Mutations of a Minibinder Against an ABM Domain-Containing Protein

The target was a bacterial ABM domain-containing protein.

Target sequence: MLSLTVNLQVKPGHLENFLDAIKTNAERSFTDEPGCHYFDVSQDIDDDHHFMFFELYDDRDAVEDHRNAPHFKQWRKAVAEHVVPGSQKSVLAHRVFHHQ

Starting binder sequence: MKFDLKALFEFIKKAELDEIVDVFEKLGKEAKKSSEDAQEYAAFIFEAAKYFKEKGEEVKMQLAIQFLQDAEMDFDIPIRKEIEDLINNQ

Computed backbone of the complex, before any changes:
């Protein structure tokens, strides 16, 4: 399994629009993508515009399916509009250890 | 790559955000066919990001940067420094 960890900064005044977009992306990813097993969205307790995602996929093909999903197209536009330019950083990793 | 990239580039210069996403998604699917196609894809998106930066089209530039970051991750293309330079040299 592959984890995808995302960090990003939301633009000042864009929290409501961002939250609407990520709620839809996270819900559709978990519901409509057989290869998506986890999608947590966390807000930094010290910076309410800093968000962290933890996503879990079967493999690279599942990540590709996620990026080709209709709900992801809307997510790309929302990031372009509401996220601070260049602030989105993603790391794709193997799951070494977990608890069920 | 099977697409006329010069014609597509002239199209995306005037395209709306949705249309740009559609073009980049179609090219990204072709990019899976070979490492040469992946490099052509990344070069096309990079030139688009530069064009949008030069025109002050921030939202379209950020969209192109998203696709570049995905291409770096998916195709293991060594373009991270170029992406960072594009972001940081605004």
């Amino acid at each position: 399994m592959l984890s995808l960890t995302v960090n990003l900064q939301v633009k000042p005044g864009h929290l409501e629009n961002f939250l609407d977009a990520i709620k839809t992306n996270a819900e559709r990813s978990f519901t409509d993508e057989p290869g998506c097993h986890y999608f947590d969205v966390s807000q930094d307790i010290d910076d309410d515009h800093h968000f962290m995602f933890f996503e879990l996929y079967d493999d690279r093909d599942a990540v590709e399916d996620h990026r080709n999903a209709p709900h992801f197209k809307q997510w790309r536009k929302a990031v372009a509009e509401h996220v601070v330019p260049g602030s989105q950083k993603s790391v794709l990793a193997h799951r070494v250890f977990h608890h069920q | 790559m099977k697409f006329d990239l010069k014609a597509l580039f002239e199209f995306i210069k005037k395209a709306e955000l949705d249309e740009i996403v559609d073009v980049f998604e179609k090219l990204g699917k072709e990019a899976k066919k070979s490492s040469e196609d992946a490099q052509e894809y990344a070069a096309f998106i990079f030139e688009a990001a530069k064009y949008f930066k030069e025109k002050g089209e921030e939202v379209k530039m950020q969209l192109a940067i998203q696709f570049l970051q995905d291409a770096e991750m998916d195709f293991d293309i060594p373009i991270r420094k170029e992406i960072e330079d594009l972001i940081n040299n605004q």

All structures and effects described here were computed by prediction, and none was confirmed by experiment.

1. The first mutant carried E25S in the binder's second helix, where E25 only grazed the target's R67 and K73. It scored about level with the starting design, which remained the template. The serine lightly brushed the target's N68 instead, suggesting that one marginal contact had replaced another.

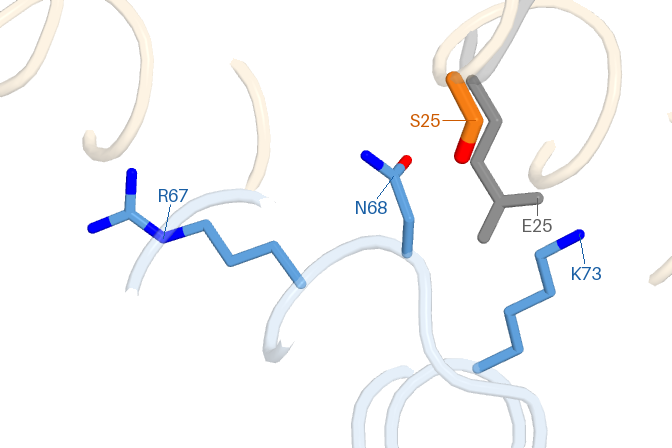
E25S near the target's R67, N68 and K73, with the old side chain in gray, the new one in orange and target residues in blue. Dashes in these pictures mark polar contacts in a single prediction; the description keeps to bonds found in a majority of the models.

2. L63Y altered a leucine in the binder's fourth helix that rested against the target's R76. The predicted binding was essentially unchanged, and the mutation was dropped. The tyrosine reached R76, K77 and A80 and hydrogen-bonded to the K77 backbone, while the binder's Q66 gained a hydrogen bond to R76. However, the binder's L17 and D18 lost their hold on K77, including a salt bridge, so gains and losses probably cancelled.

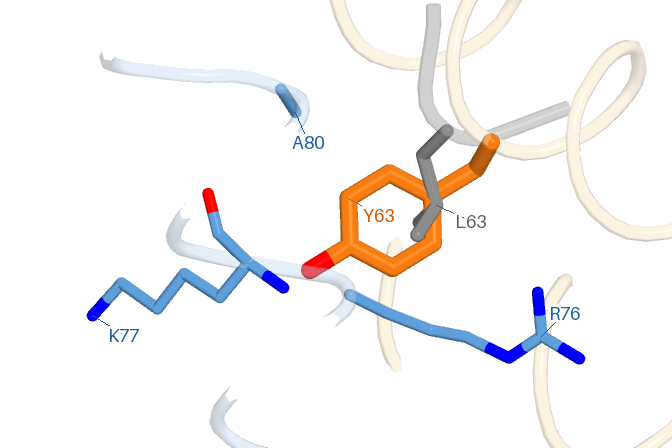
L63Y with the target's R76, K77 and A80.

3. E25N returned to the glutamate that skirted the target's R67 and K73. This mutant was expected to be a stronger binder and became the template. The asparagine made only glancing contact with R67 and N68, which did not explain the gain. Removing the charge was unlikely to be the whole reason, since serine had done that too.

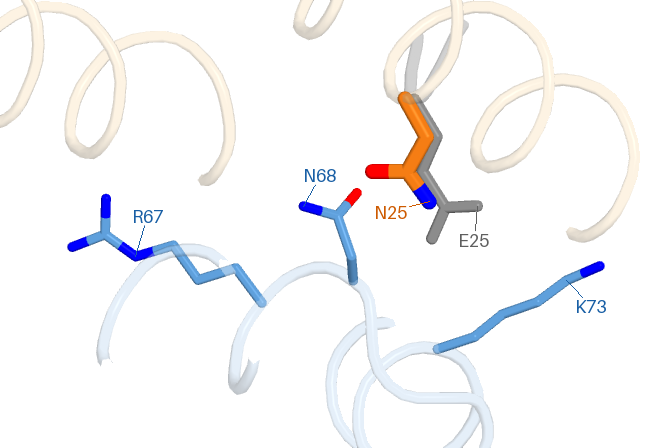
E25N with the target's R67, N68 and K73.

4. D22Q replaced an aspartate in the second helix that formed a salt bridge with the target's K73. The mutant scored below the template and was discarded. The glutamine found no lasting partner, and the binder's D18 also lost contact with K73. A negative charge here probably helped hold the flexible lysine against the binder.

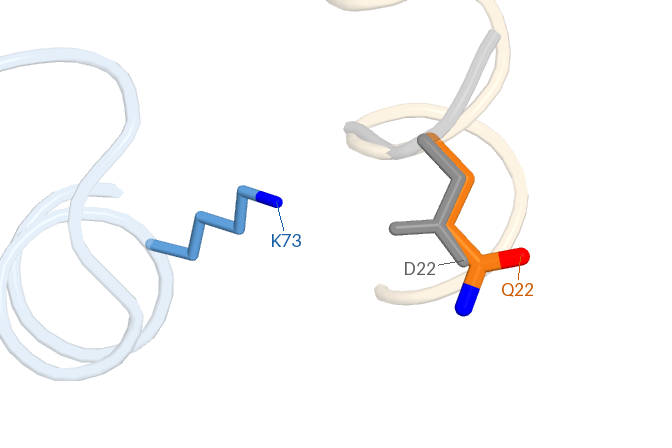
D22Q beside the target's K73.

5. The adjacent V21, which lay against the target's K73, was lengthened by V21M. The result was comparable to the template, which was retained. Methionine extended to R76 and K77 as well as K73, and the binder's E58 formed a salt bridge with the target's K11. Meanwhile, the binder's D18 and M73 lost contact with the target's K73 and L4, respectively. The longer side chain apparently redistributed contacts without a net benefit.

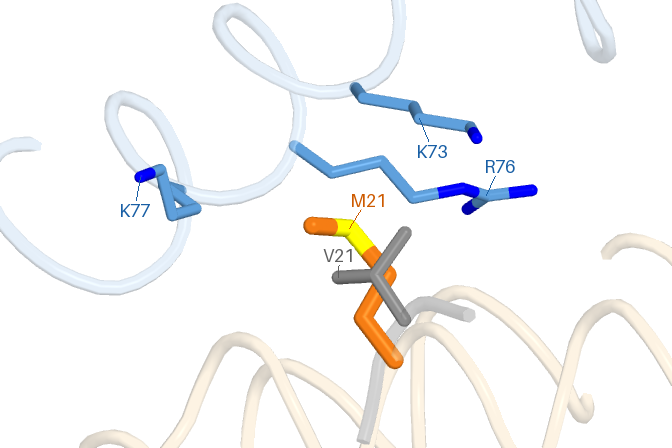
V21M with the target's K73, R76 and K77.

6. D70F changed a fourth-helix aspartate that leaned on the target's R67 and formed salt bridges with both R67 and R76. A weaker binder was predicted, and the mutation was rejected. The ring lay against R67, F72 and R76, and the binder's Q66 gained a hydrogen bond to R76. These contacts probably could not make up for depriving the arginines of a polar partner at this position.

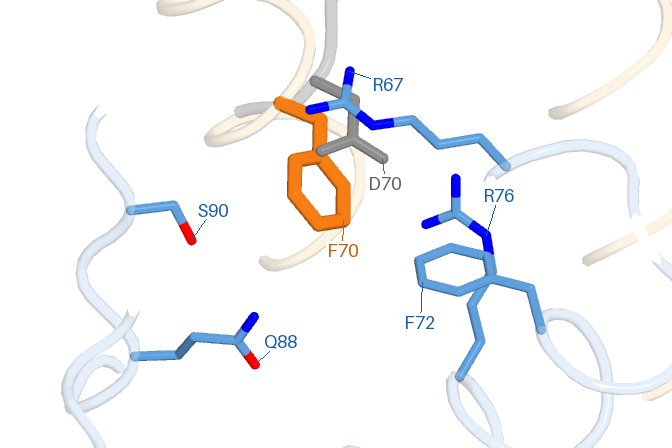
D70F among the target's R67, F72, R76, Q88 and S90.

7. Q62N shortened a fourth-helix glutamine that sat against the target's A80 and P85. It scored above the template and was carried forward alongside E25N. The asparagine kept both contacts and added a hydrogen bond to the A80 backbone, while the binder's E58 paired with the target's K11. The shorter amide probably suited the distance to the target's main chain. The E58 salt bridge was a less persuasive explanation, having also appeared with V21M.

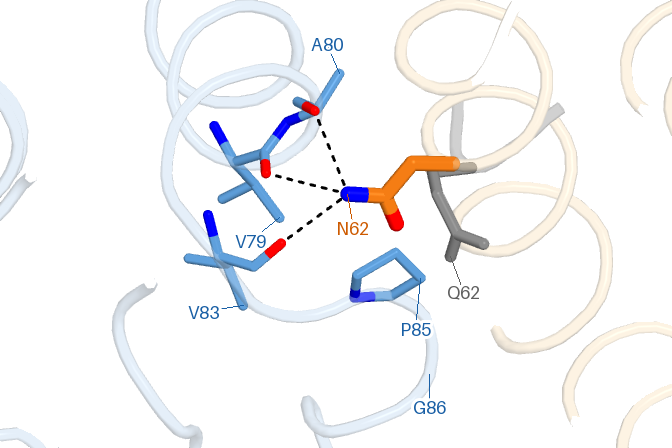
Q62N with the target's V79, A80, V83, P85 and G86.

8. Q69N applied the same shortening to a fourth-helix glutamine that hydrogen-bonded to the backbone of Q88, in a target loop. The mutant was expected to bind about as well as the template and was not kept. The asparagine scarcely reached Q88 and lost the bond, which suggested that this exchange of contacts mattered little.

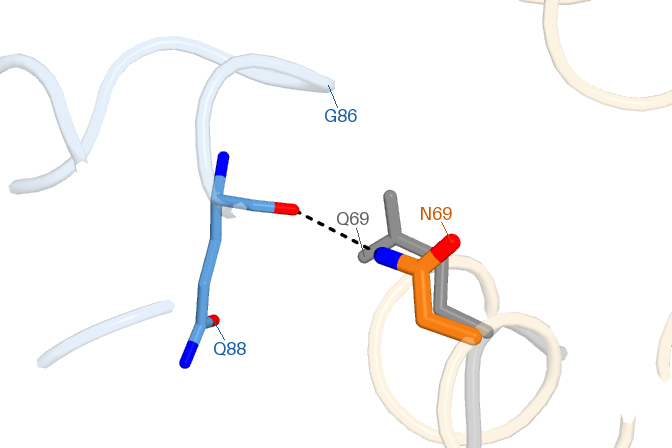
Q69N with the target's G86 and Q88.

9. D18R reversed the charge of a second-helix aspartate that touched the target's K73 and K77 and formed a salt bridge with the latter. This mutant was expected to be a weaker binder, so D18 stayed. The arginine retained only a faint contact with K77. It had probably replaced attraction with repulsion beside the two lysines.

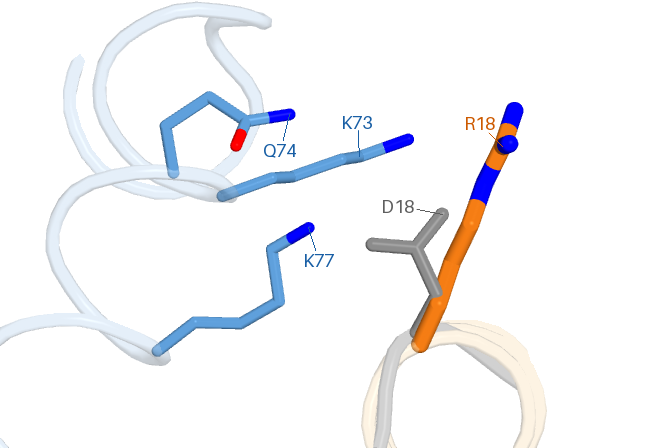
D18R with the target's K73, Q74 and K77.

10. D22Y put an aromatic ring in place of the aspartate paired with the target's K73. It fell below the template and was set aside. Tyrosine made no persistent contact with the target, and the binder's D18 again parted from K73. The ring, like the amide before it, seemed unable to stand in for the charge.

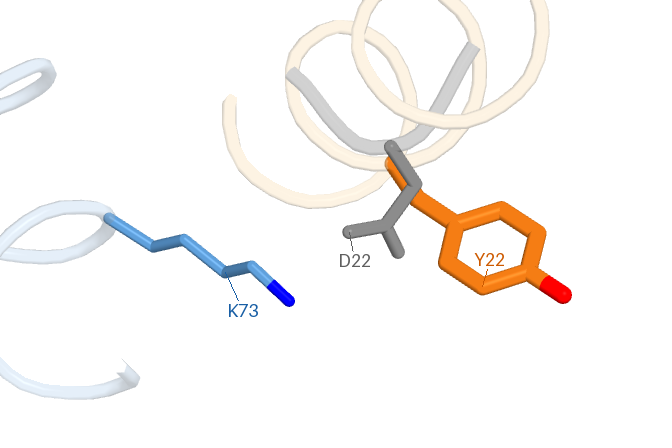
D22Y beside the target's K73.

11. M73Q changed a methionine in the binder's fourth helix that rested on S90, in a target strand. The mutant was predicted to be a stronger binder and became the template, now carrying E25N+Q62N+M73Q. The glutamine hydrogen-bonded to the S90 backbone, and the binder's Q69 gained a bond to the backbone of the target's G86. The binder's D70 lost its contact and salt bridge with R67, and its I87 drew away from G86. An amide can satisfy exposed main-chain groups far better than methionine can, and the new bonds probably outweighed these losses.

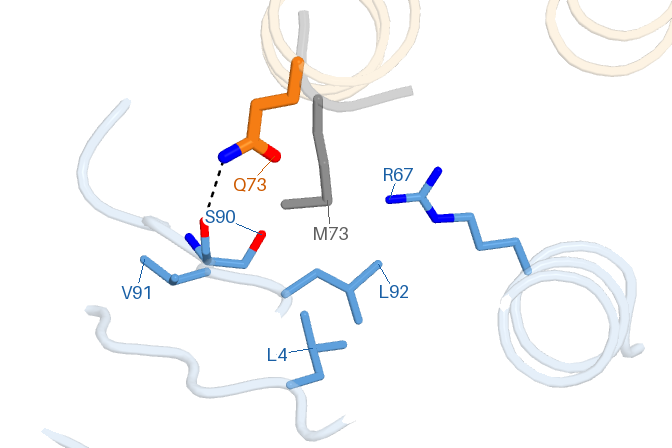
M73Q with the target's L4, R67, S90, V91 and L92.

12. D70E lengthened the binder's aspartate, whose only salt bridge was now with the target's R76. It scored much like the template and was not adopted. Glutamate preserved the bridge, although the binder's Q66 no longer nestled against R76. The long, flexible arginine could presumably accommodate either acid.

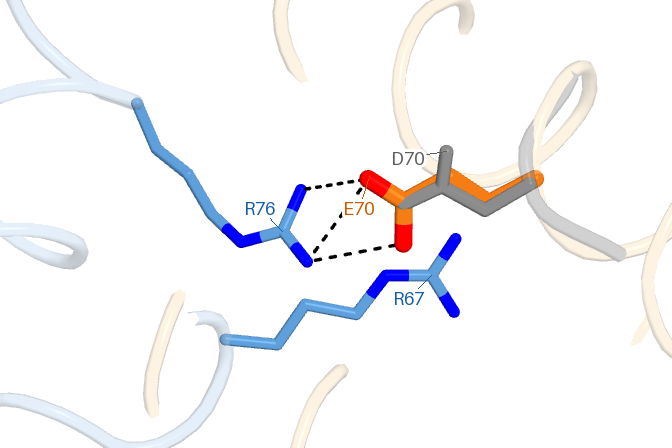
D70E with the target's R67 and R76.

13. D22Q was tried again on the current template, where D22 still paired with the target's K73. Once more the mutant was expected to be a weaker binder and was discarded. The glutamine had no stable contact, and the binder's D18 lost touch with K73. The changes in the fourth helix had apparently not relieved the need for this salt bridge.

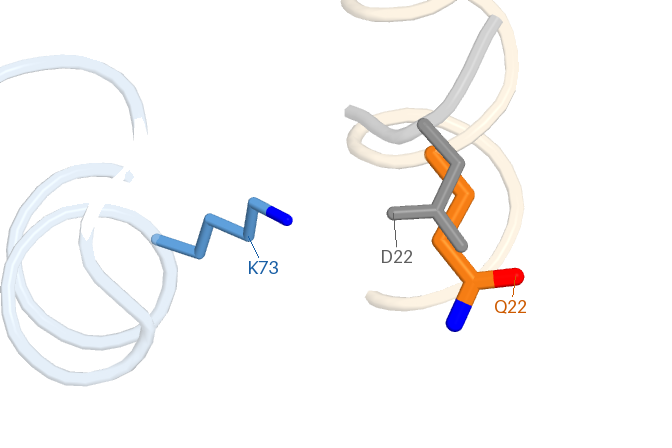
D22Q beside the target's K73.

14. D22K placed a positive charge where the aspartate had bridged to the target's K73. The mutant scored below the template, which was left as it was. The lysine engaged nothing consistently, and the binder's D18 again lost K73. Farther away, the binder's Q69 lost its bond to the target's G86, while its I87 regained contact there. Repulsion may have contributed, but the missing salt bridge was common to every replacement of D22.

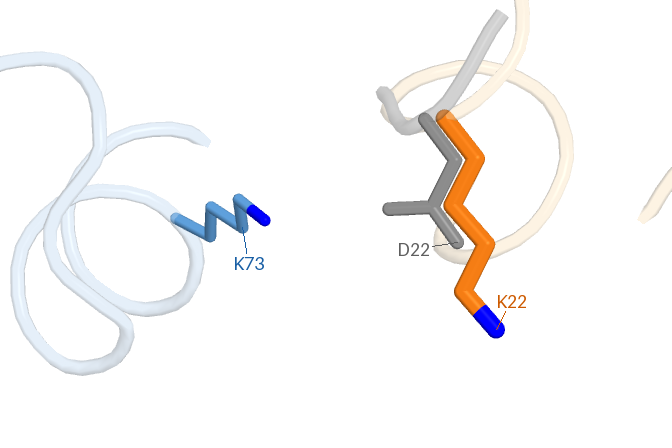
D22K beside the target's K73.

15. S35N altered a serine in the binder's third helix that had no regular contact with the target. Predicted binding stayed about the same, and the serine was retained. The asparagine also remained clear of the target, as would be expected of a position outside the interface.

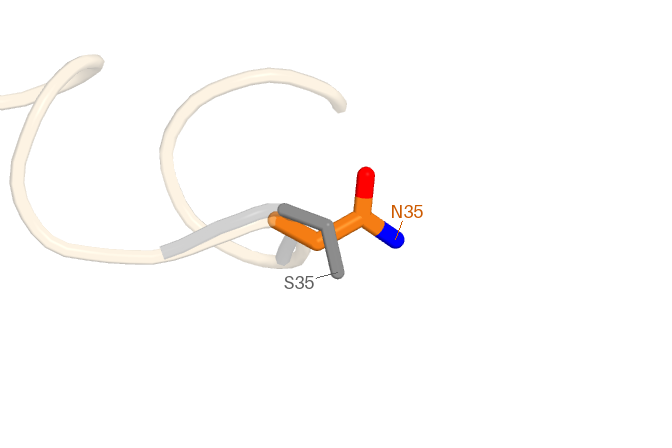
S35N, with no target residue close enough to be drawn.

16. D70Q removed the charge from the binder position that formed a salt bridge with the target's R76. The mutant scored on a par with the template and was not carried forward. Glutamine hydrogen-bonded to R76 and lay against R67, while the binder's Q66 lost its close fit against R76. A polar partner for R76 therefore seemed sufficient even without a charge, although phenylalanine, which offered none, had been tested on an earlier template.

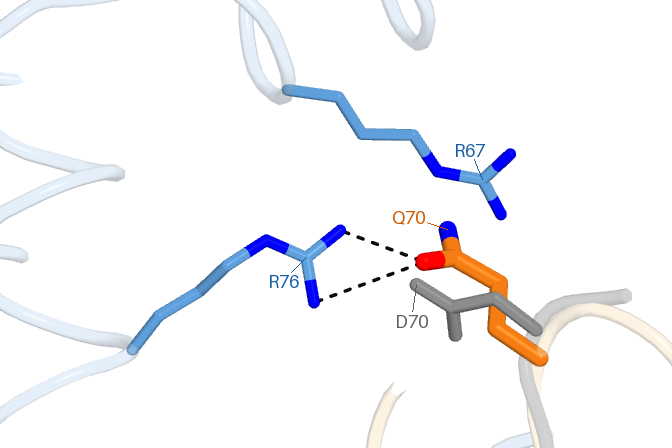
D70Q with the target's R67 and R76.

The best design was E25N+Q62N+M73Q. It scored far above the starting design, and its interface was predicted with confidence.

Final binder sequence: MKFDLKALFEFIKKAELDEIVDVFNKLGKEAKKSSEDAQEYAAFIFEAAKYFKEKGEEVKMNLAIQFLQDAEQDFDIPIRKEIEDLINNQ

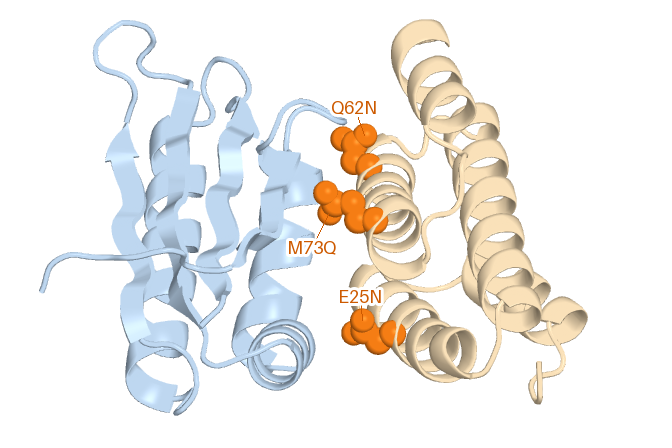
The final complex, with the target in pale blue, the binder in pale orange and the side chains that differ from the start as orange spheres.

The predictions favored a binder that met the target's basic helical surface with acids on its second helix. D22 paired with the target's K73 and D18 with K77, flanked by nonpolar contacts from the binder's L17 and V21. Asparagine was preferred at binder position 25, for reasons the contacts left unclear.

On the fourth helix, the predictions favored amides that could reach the target's backbone: N62 to A80 and Q73 to S90. The binder's Q66 and Q69 made similar bonds to R76 and G86, although Q69 could be shortened without evident cost. Binder position 70 suited a polar partner for R76, whether aspartate, glutamate or glutamine. The binder's L63 and F67 against R76, V59 against A80 and E81, and salt bridges from K32 to E64 and D74 to R67 completed the modelled interface, but only L63 among these was varied.

The changes to avoid, by these predictions, were neutral or positive replacements for D22, a positive charge at binder position 18 and a nonpolar ring at position 70. Larger side chains at binder positions 21 and 63 offered no predicted advantage, because their new contacts came with losses elsewhere.